Designing a helical minibinder against profilin

Profilin, a small actin-binding protein, posed the problem of gripping a surface where aromatic side chains sit among flexible loops and chain ends. A binder had to cover nonpolar groups with fairly rigid helices while leaving the nearby polar backbone with partners, either its own atoms or water.

Target sequence: MSWDSYIDNLVAQTKDASGTAHSDRACIIGLDGGAPWTTAGHANALKLQGTEGANIAKCFKSKDFSAFMAGGVHAEGLKYQFLREEDAKLVLAKKKGEGAITLQASKTAIVIAHCPEGGQQGNTNKGVSVIAEYLESLGM

The starting binder had 65 residues and two helices: NNFSRSERSRLRRAYLKALMQALARAMAELMREMQRNGSSPEEERRYEELQRMMDEALDEYQRIQ

All structures and effects on binding described here came from calculation, and none was measured in the laboratory. Each mutant was made from the running best and compared with it. At the outset that was the starting design, which could not be placed on profilin with confidence, so its residues had no known contacts.

The first mutant combined Y47H and M54I in the binder's second helix. It came out behind in the prediction. Both mutations changed the shape of a large side chain, but the placement remained uncertain and no contact could explain the result.

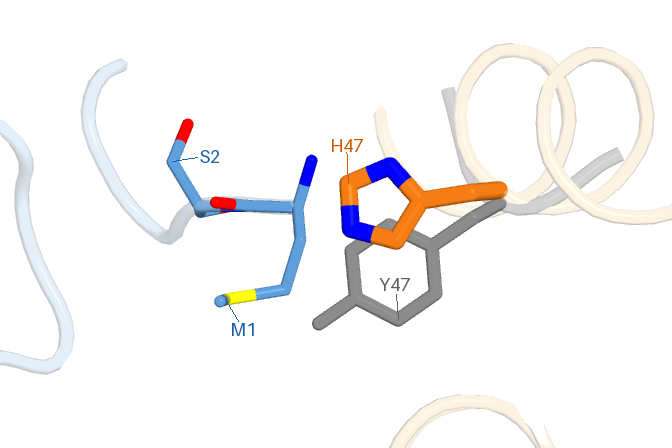
Y47H near target Met1 and Ser2, with the old binder laid onto the new pose, the old side chain in gray, the new one in orange and target residues in blue. Dashes in these pictures mark polar contacts in a single prediction; the text counts only contacts that most of the models share.

M20F and A28E in the first helix were tried with L58E in the second. Together they were predicted to diminish binding. Two nonpolar residues had become acids, which are costly to bury, though without a reliable pose that explanation was only a guess.

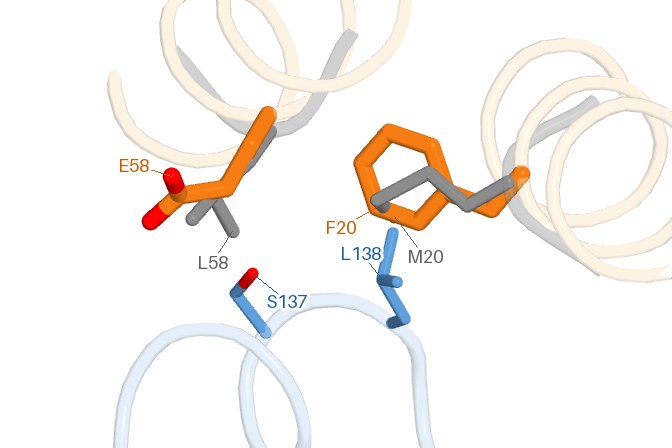
L58E and M20F with target Ser137 and Leu138, the old binder laid onto the new pose.

A28L and M31I put branched hydrocarbon side chains on neighboring turns of the first helix. This mutant also came out behind in the prediction, and it found no well-defined place on the target.

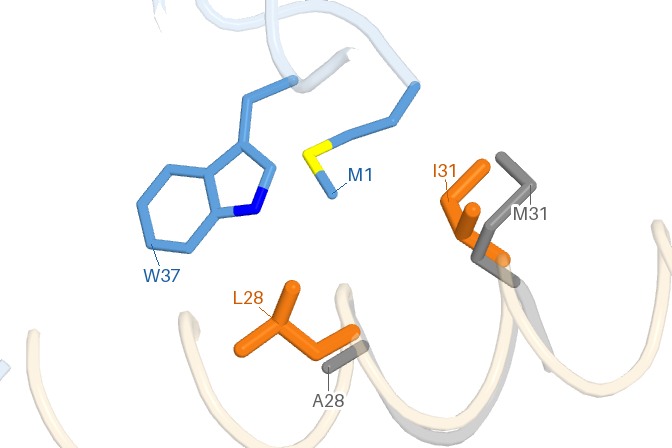
A28L and M31I with target Met1 and Trp37, the old binder laid onto the new pose.

Another mutant carried A24Y in the first helix and D59M and Q62Y in the second. The prediction put it behind the start. Adding large aromatic and nonpolar side chains had not been enough to settle the binder in one orientation.

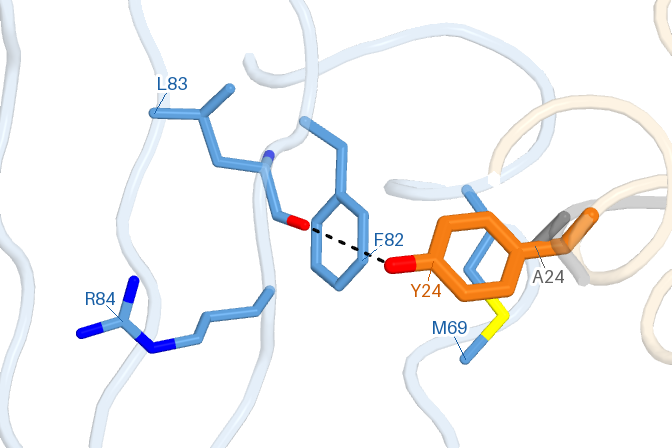
A24Y with target Met69, Phe82, Leu83 and Arg84, the old binder laid onto the new pose.

M20I, made alone, exchanged a flexible side chain in the first helix for a stiffer, beta-branched one. Predicted binding diminished. The pose was still doubtful, leaving the cause unknown.

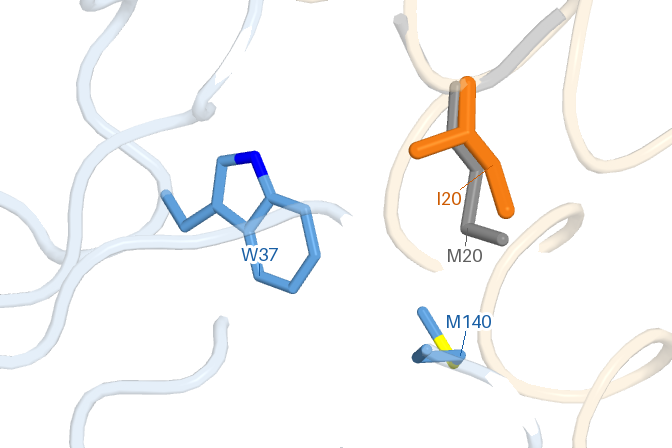
M20I with target Trp37 and Met140, the old binder laid onto the new pose.

K17D reversed a charge one turn earlier in that helix. It came out behind in the prediction, with no trustworthy contacts to show whether charge or side-chain length mattered.

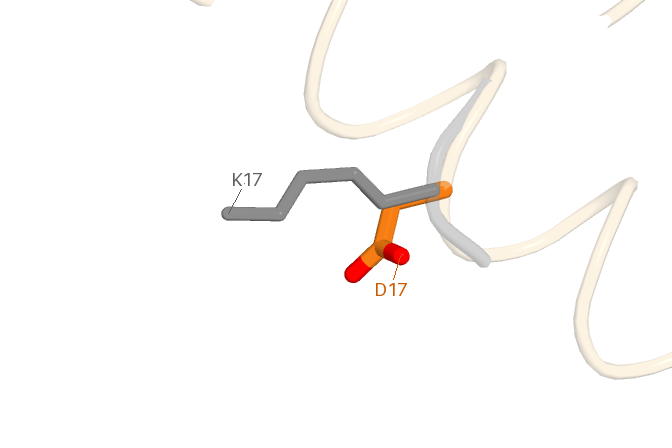
K17D, the old binder laid onto the new pose, with no target residue close enough to be drawn.

K17G, Q21R and A28P all fell in the first helix. The combination was predicted to diminish binding, and its placement was unresolved. Glycine and proline both tend to destabilize the middle of a helix, which may have contributed.

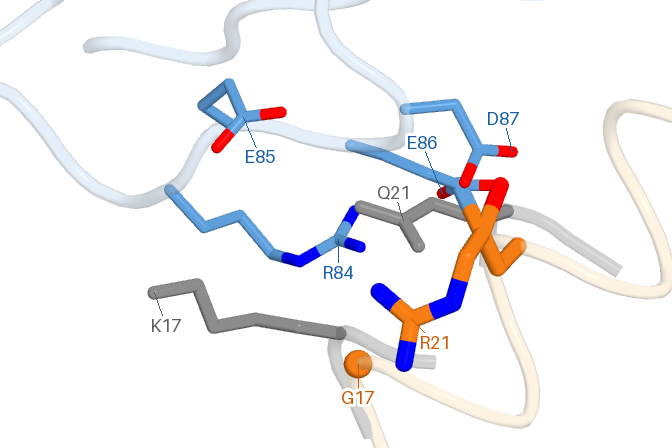
Q21R and K17G with target Arg84, Glu85, Glu86 and Asp87, the old binder laid onto the new pose.

M20K and Q35S added a positive charge to the first helix and shortened a polar side chain near its end. This pair came out behind in the prediction. Neither mutation could be tied to a dependable contact.

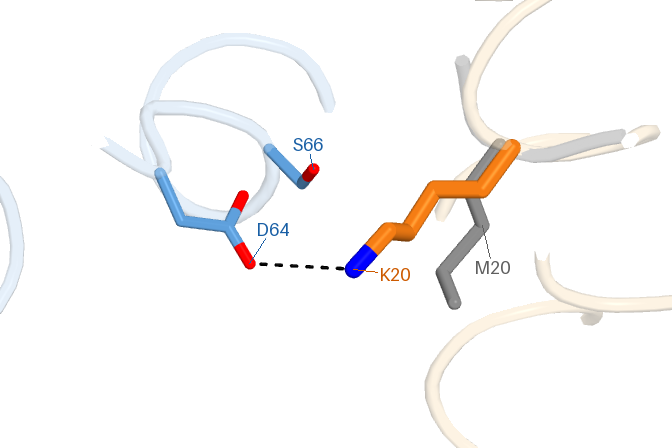
M20K with target Asp64 and Ser66, the old binder laid onto the new pose.

M54R replaced a nonpolar residue of the second helix with a long, charged one. It was predicted to diminish binding, again with no credible pose to interpret, and the start remained the running best.

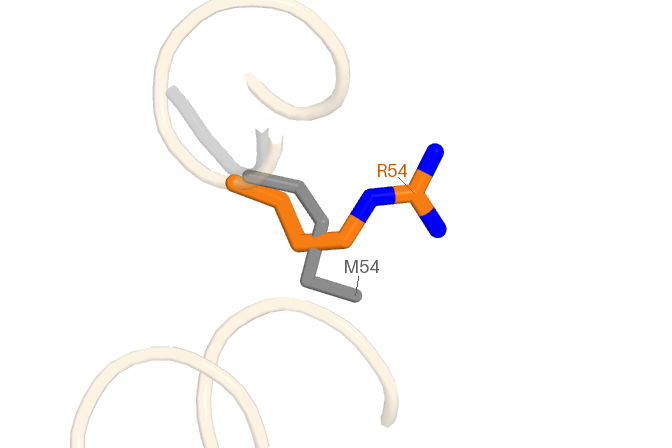
M54R, the old binder laid onto the new pose, with no target residue close enough to be drawn.

Y61V replaced a large aromatic residue late in the second helix with a small branched one. The mutant came out ahead in the prediction and became the running best. The binder now had a defined position, although Val61 itself made no consistent contact with profilin. The benefit may therefore have come from removing a ring that obstructed the fit.

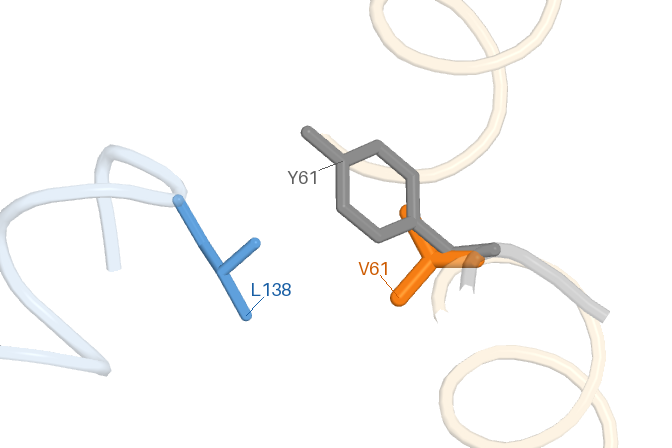
Y61V with target Leu138.

M20F was then tried alone on this background, where binder Met20 lay against Met140, the target's C-terminal residue. It came out far behind in the prediction, and the binder lost its defined position. A rigid ring probably could not fit where the slender methionine chain had.

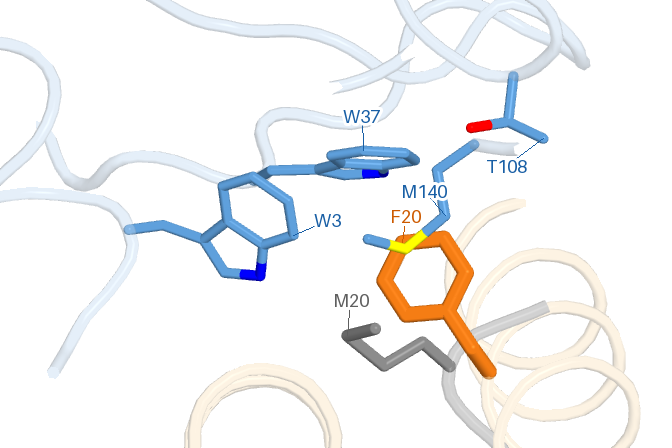
M20F with target Trp3, Trp37, Thr108 and Met140.

M20L and Q21M changed adjacent binder residues that both touched target Met140, with Gln21 also hydrogen bonding to the backbone of target Gly139. The pair was predicted to diminish binding. Leu20 still reached Met140, while Met21 rested on target Thr108 and lacked the hydrogen bond. Elsewhere, binder Tyr47 left target Ala35, and the backbone of binder Met54 lost a hydrogen bond to target Trp3. Removing the donor at position 21 was a plausible cause, but the leucine could have shared the blame.

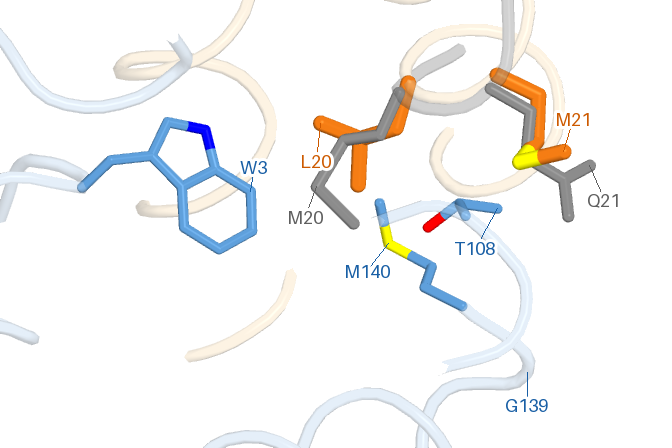
Q21M and M20L with target Trp3, Thr108, Gly139 and Met140.

A24K and D55E altered both helices. Binder Ala24 had sat against target Trp37, and binder Asp55 had touched target Ser2 and hydrogen bonded to the backbone of Trp3. The mutant came out behind in the prediction. It adopted a different pose, in which Lys24 formed a salt bridge with target Asp64, hydrogen bonded to Ser66 and lay against Met69, while Glu55 only grazed target Ala70. The longer side chains probably fitted the original site poorly, and the new polar contacts did not compensate.

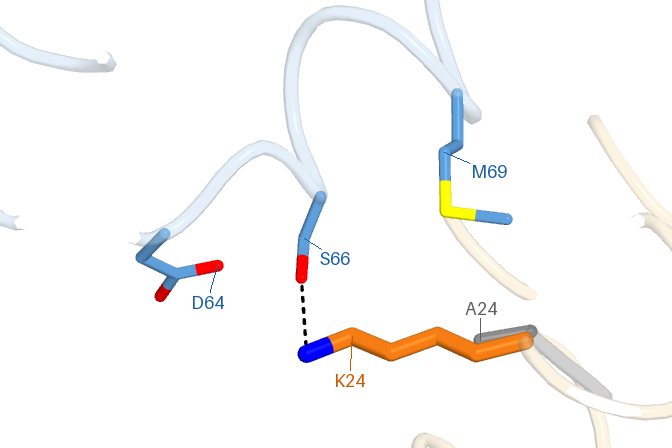
A24K with target Asp64, Ser66 and Met69, the old binder laid onto the new pose.

A24I was combined with R32Q and Q65E. Besides the contact of Ala24 with target Trp37, this involved a salt bridge from binder Arg32 to target Asp32 and a faint contact of the binder's terminal Gln65 with target Tyr134 and Leu138. Predicted binding diminished. Ile24 touched target Trp37 and Thr108, but Gln32 and Glu65 had no lasting partners. Binder Lys17 left target Gly139, binder Met27 left Trp37, and the Met54 hydrogen bond to Trp3 disappeared. The extra bulk at position 24 may have held the helix away from the surface, although this mutant did not isolate it.

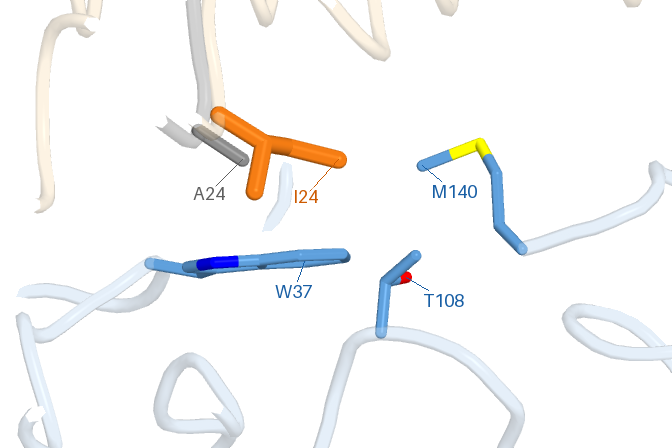
A24I with target Trp37, Thr108 and Met140.

M31Y and Q62P came next. Binder Met31 had touched target Ala35, while binder Gln62 had lain against target Met1 and hydrogen bonded to Tyr6. This mutant came out far ahead in the prediction, and both mutations entered the running best. Tyr31 spread across target Gly34, Ala35 and Pro36, and the backbone of Pro62 accepted a hydrogen bond from target Tyr134. Binder Asp59 and Arg63 gained contact with target Met1, and binder Ile64 with Tyr6, although the Met54 hydrogen bond was lost. A flat ring probably suited this loop of small residues, and proline may have redirected the end of the second helix. Their shares of the gain could not be separated.

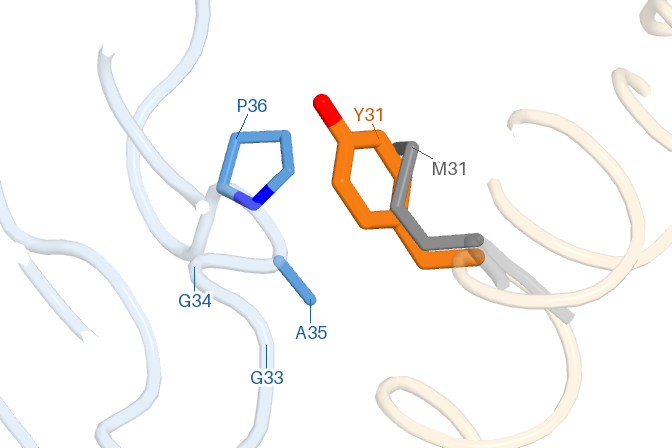
M31Y with target Gly33, Gly34, Ala35 and Pro36.

R32E reversed the charge of the binder residue paired with target Asp32. Predicted binding was essentially unchanged, and Arg32 was retained. Glu32 made no persistent contact, suggesting that the salt bridge had been worth little, as is common for ion pairs exposed to water. By the same reasoning, R32Q was unlikely to explain the earlier setback.

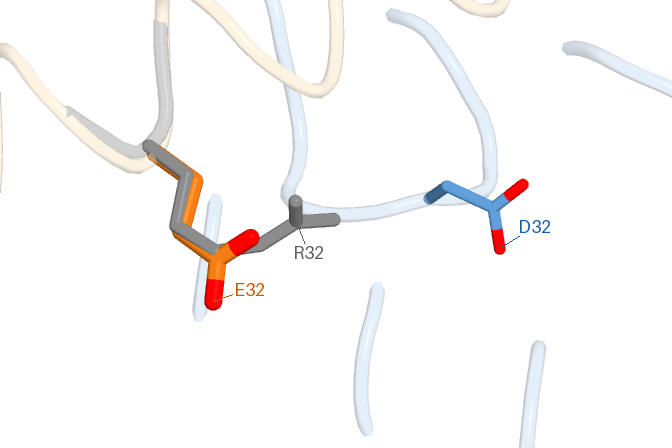
R32E with target Asp32.

Q21K, E56D and L58I were made together. Binder Gln21 had hydrogen bonded to the target's Gly139 backbone, Glu56 had no regular partner, and Leu58 had touched target Met1, Ser2, Trp3 and Tyr6. The trio was predicted to boost binding and was carried forward. Lys21 kept the hydrogen bond and lay along target Thr108 and Met140, Asp56 stayed out of contact, and Ile58 touched only Trp3 and Tyr6. Binder Gln35 gained a hydrogen bond to the target's Gly50 backbone, the Met54 bond to Trp3 returned, and binder Lys17 was no longer close to the like charge of target Lys107. The Pro62 hydrogen bond and the Arg63 contact were lost. Lysine may have suited position 21 because it offered both a nonpolar stem and the donor that methionine lacked, though its own effect was not tested.

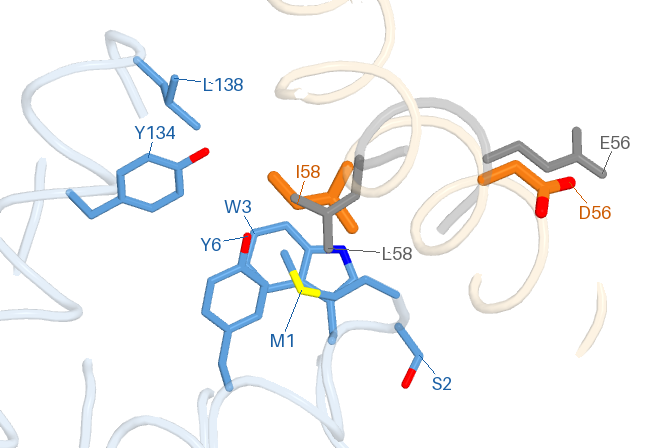
L58I and E56D with target Met1, Ser2, Trp3, Tyr6, Tyr134 and Leu138.

I58L restored leucine where binder Ile58 had rested on target Trp3 and Tyr6. It came out behind in the prediction, so isoleucine stayed. Leu58 additionally reached target Ser2, and contacts returned between binder Pro62 and Tyr134, Arg63 and Met1, and Ile64 and Tyr6. However, binder Lys21 left target Met140 and the Met54 hydrogen bond broke. This single reversal showed that isoleucine was preferred on this background, perhaps because its shape seated both helices better, even though leucine touched more of the target.

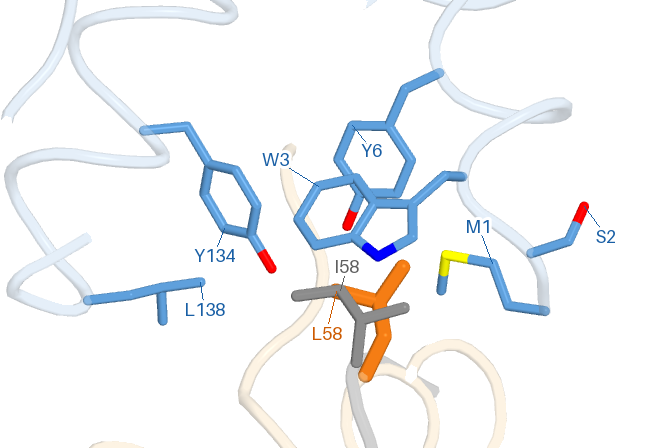
I58L with target Met1, Ser2, Trp3, Tyr6, Tyr134 and Leu138.

The best design overall carried Q21K, M31Y, E56D, L58I, Y61V and Q62P. It came out far ahead of the start in the prediction and had a confidently modelled interface.

Final sequence: NNFSRSERSRLRRAYLKALMKALARAMAELYREMQRNGSSPEEERRYEELQRMMDDAIDEVPRIQ

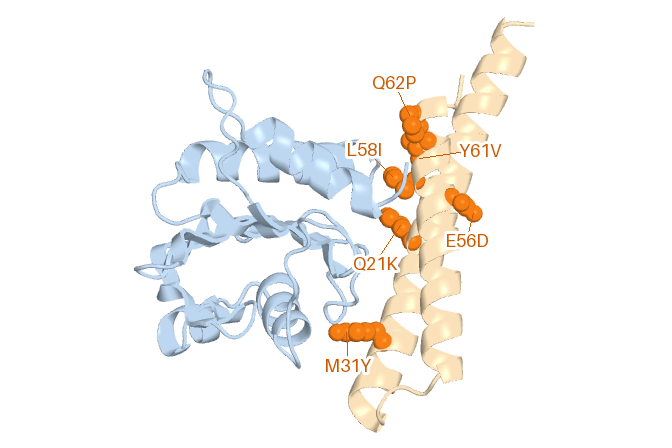
The whole final complex, with the target in pale blue, the binder in pale orange and the side chains that differ from the start as orange spheres.

The predictions favored a binder that covered profilin's exposed aromatic residues with modest nonpolar side chains. Binder Ala24, Met27 and Met54 covered target Trp37, Met54 and Ile58 met Trp3, and Ile58 also met Tyr6. Valine was preferred to tyrosine at binder position 61, where it finally rested on target Leu138, and Met20 lay against target Met140. The binder's aromatic rings belonged over the target loop, with Tyr31 spanning Gly34 to Pro36 and Tyr47 on Ala35 and Pro36, though Tyr31 was only tested together with Pro62.

The favored design also supplied hydrogen-bond partners for the target's backbone: binder Lys21 for Gly139, Gln35 for Gly50, Tyr47 and Gln51 for Pro36, Asp55 for Trp3 and Asp59 for Met1. The salt bridge to target Asp32 appeared dispensable. The predictions argued most clearly against phenylalanine at binder position 20, and also against leucine at 58. With less certainty, since other mutations accompanied them, they disfavored larger residues at 24, the loss of a donor at 21 and a longer acid at 55.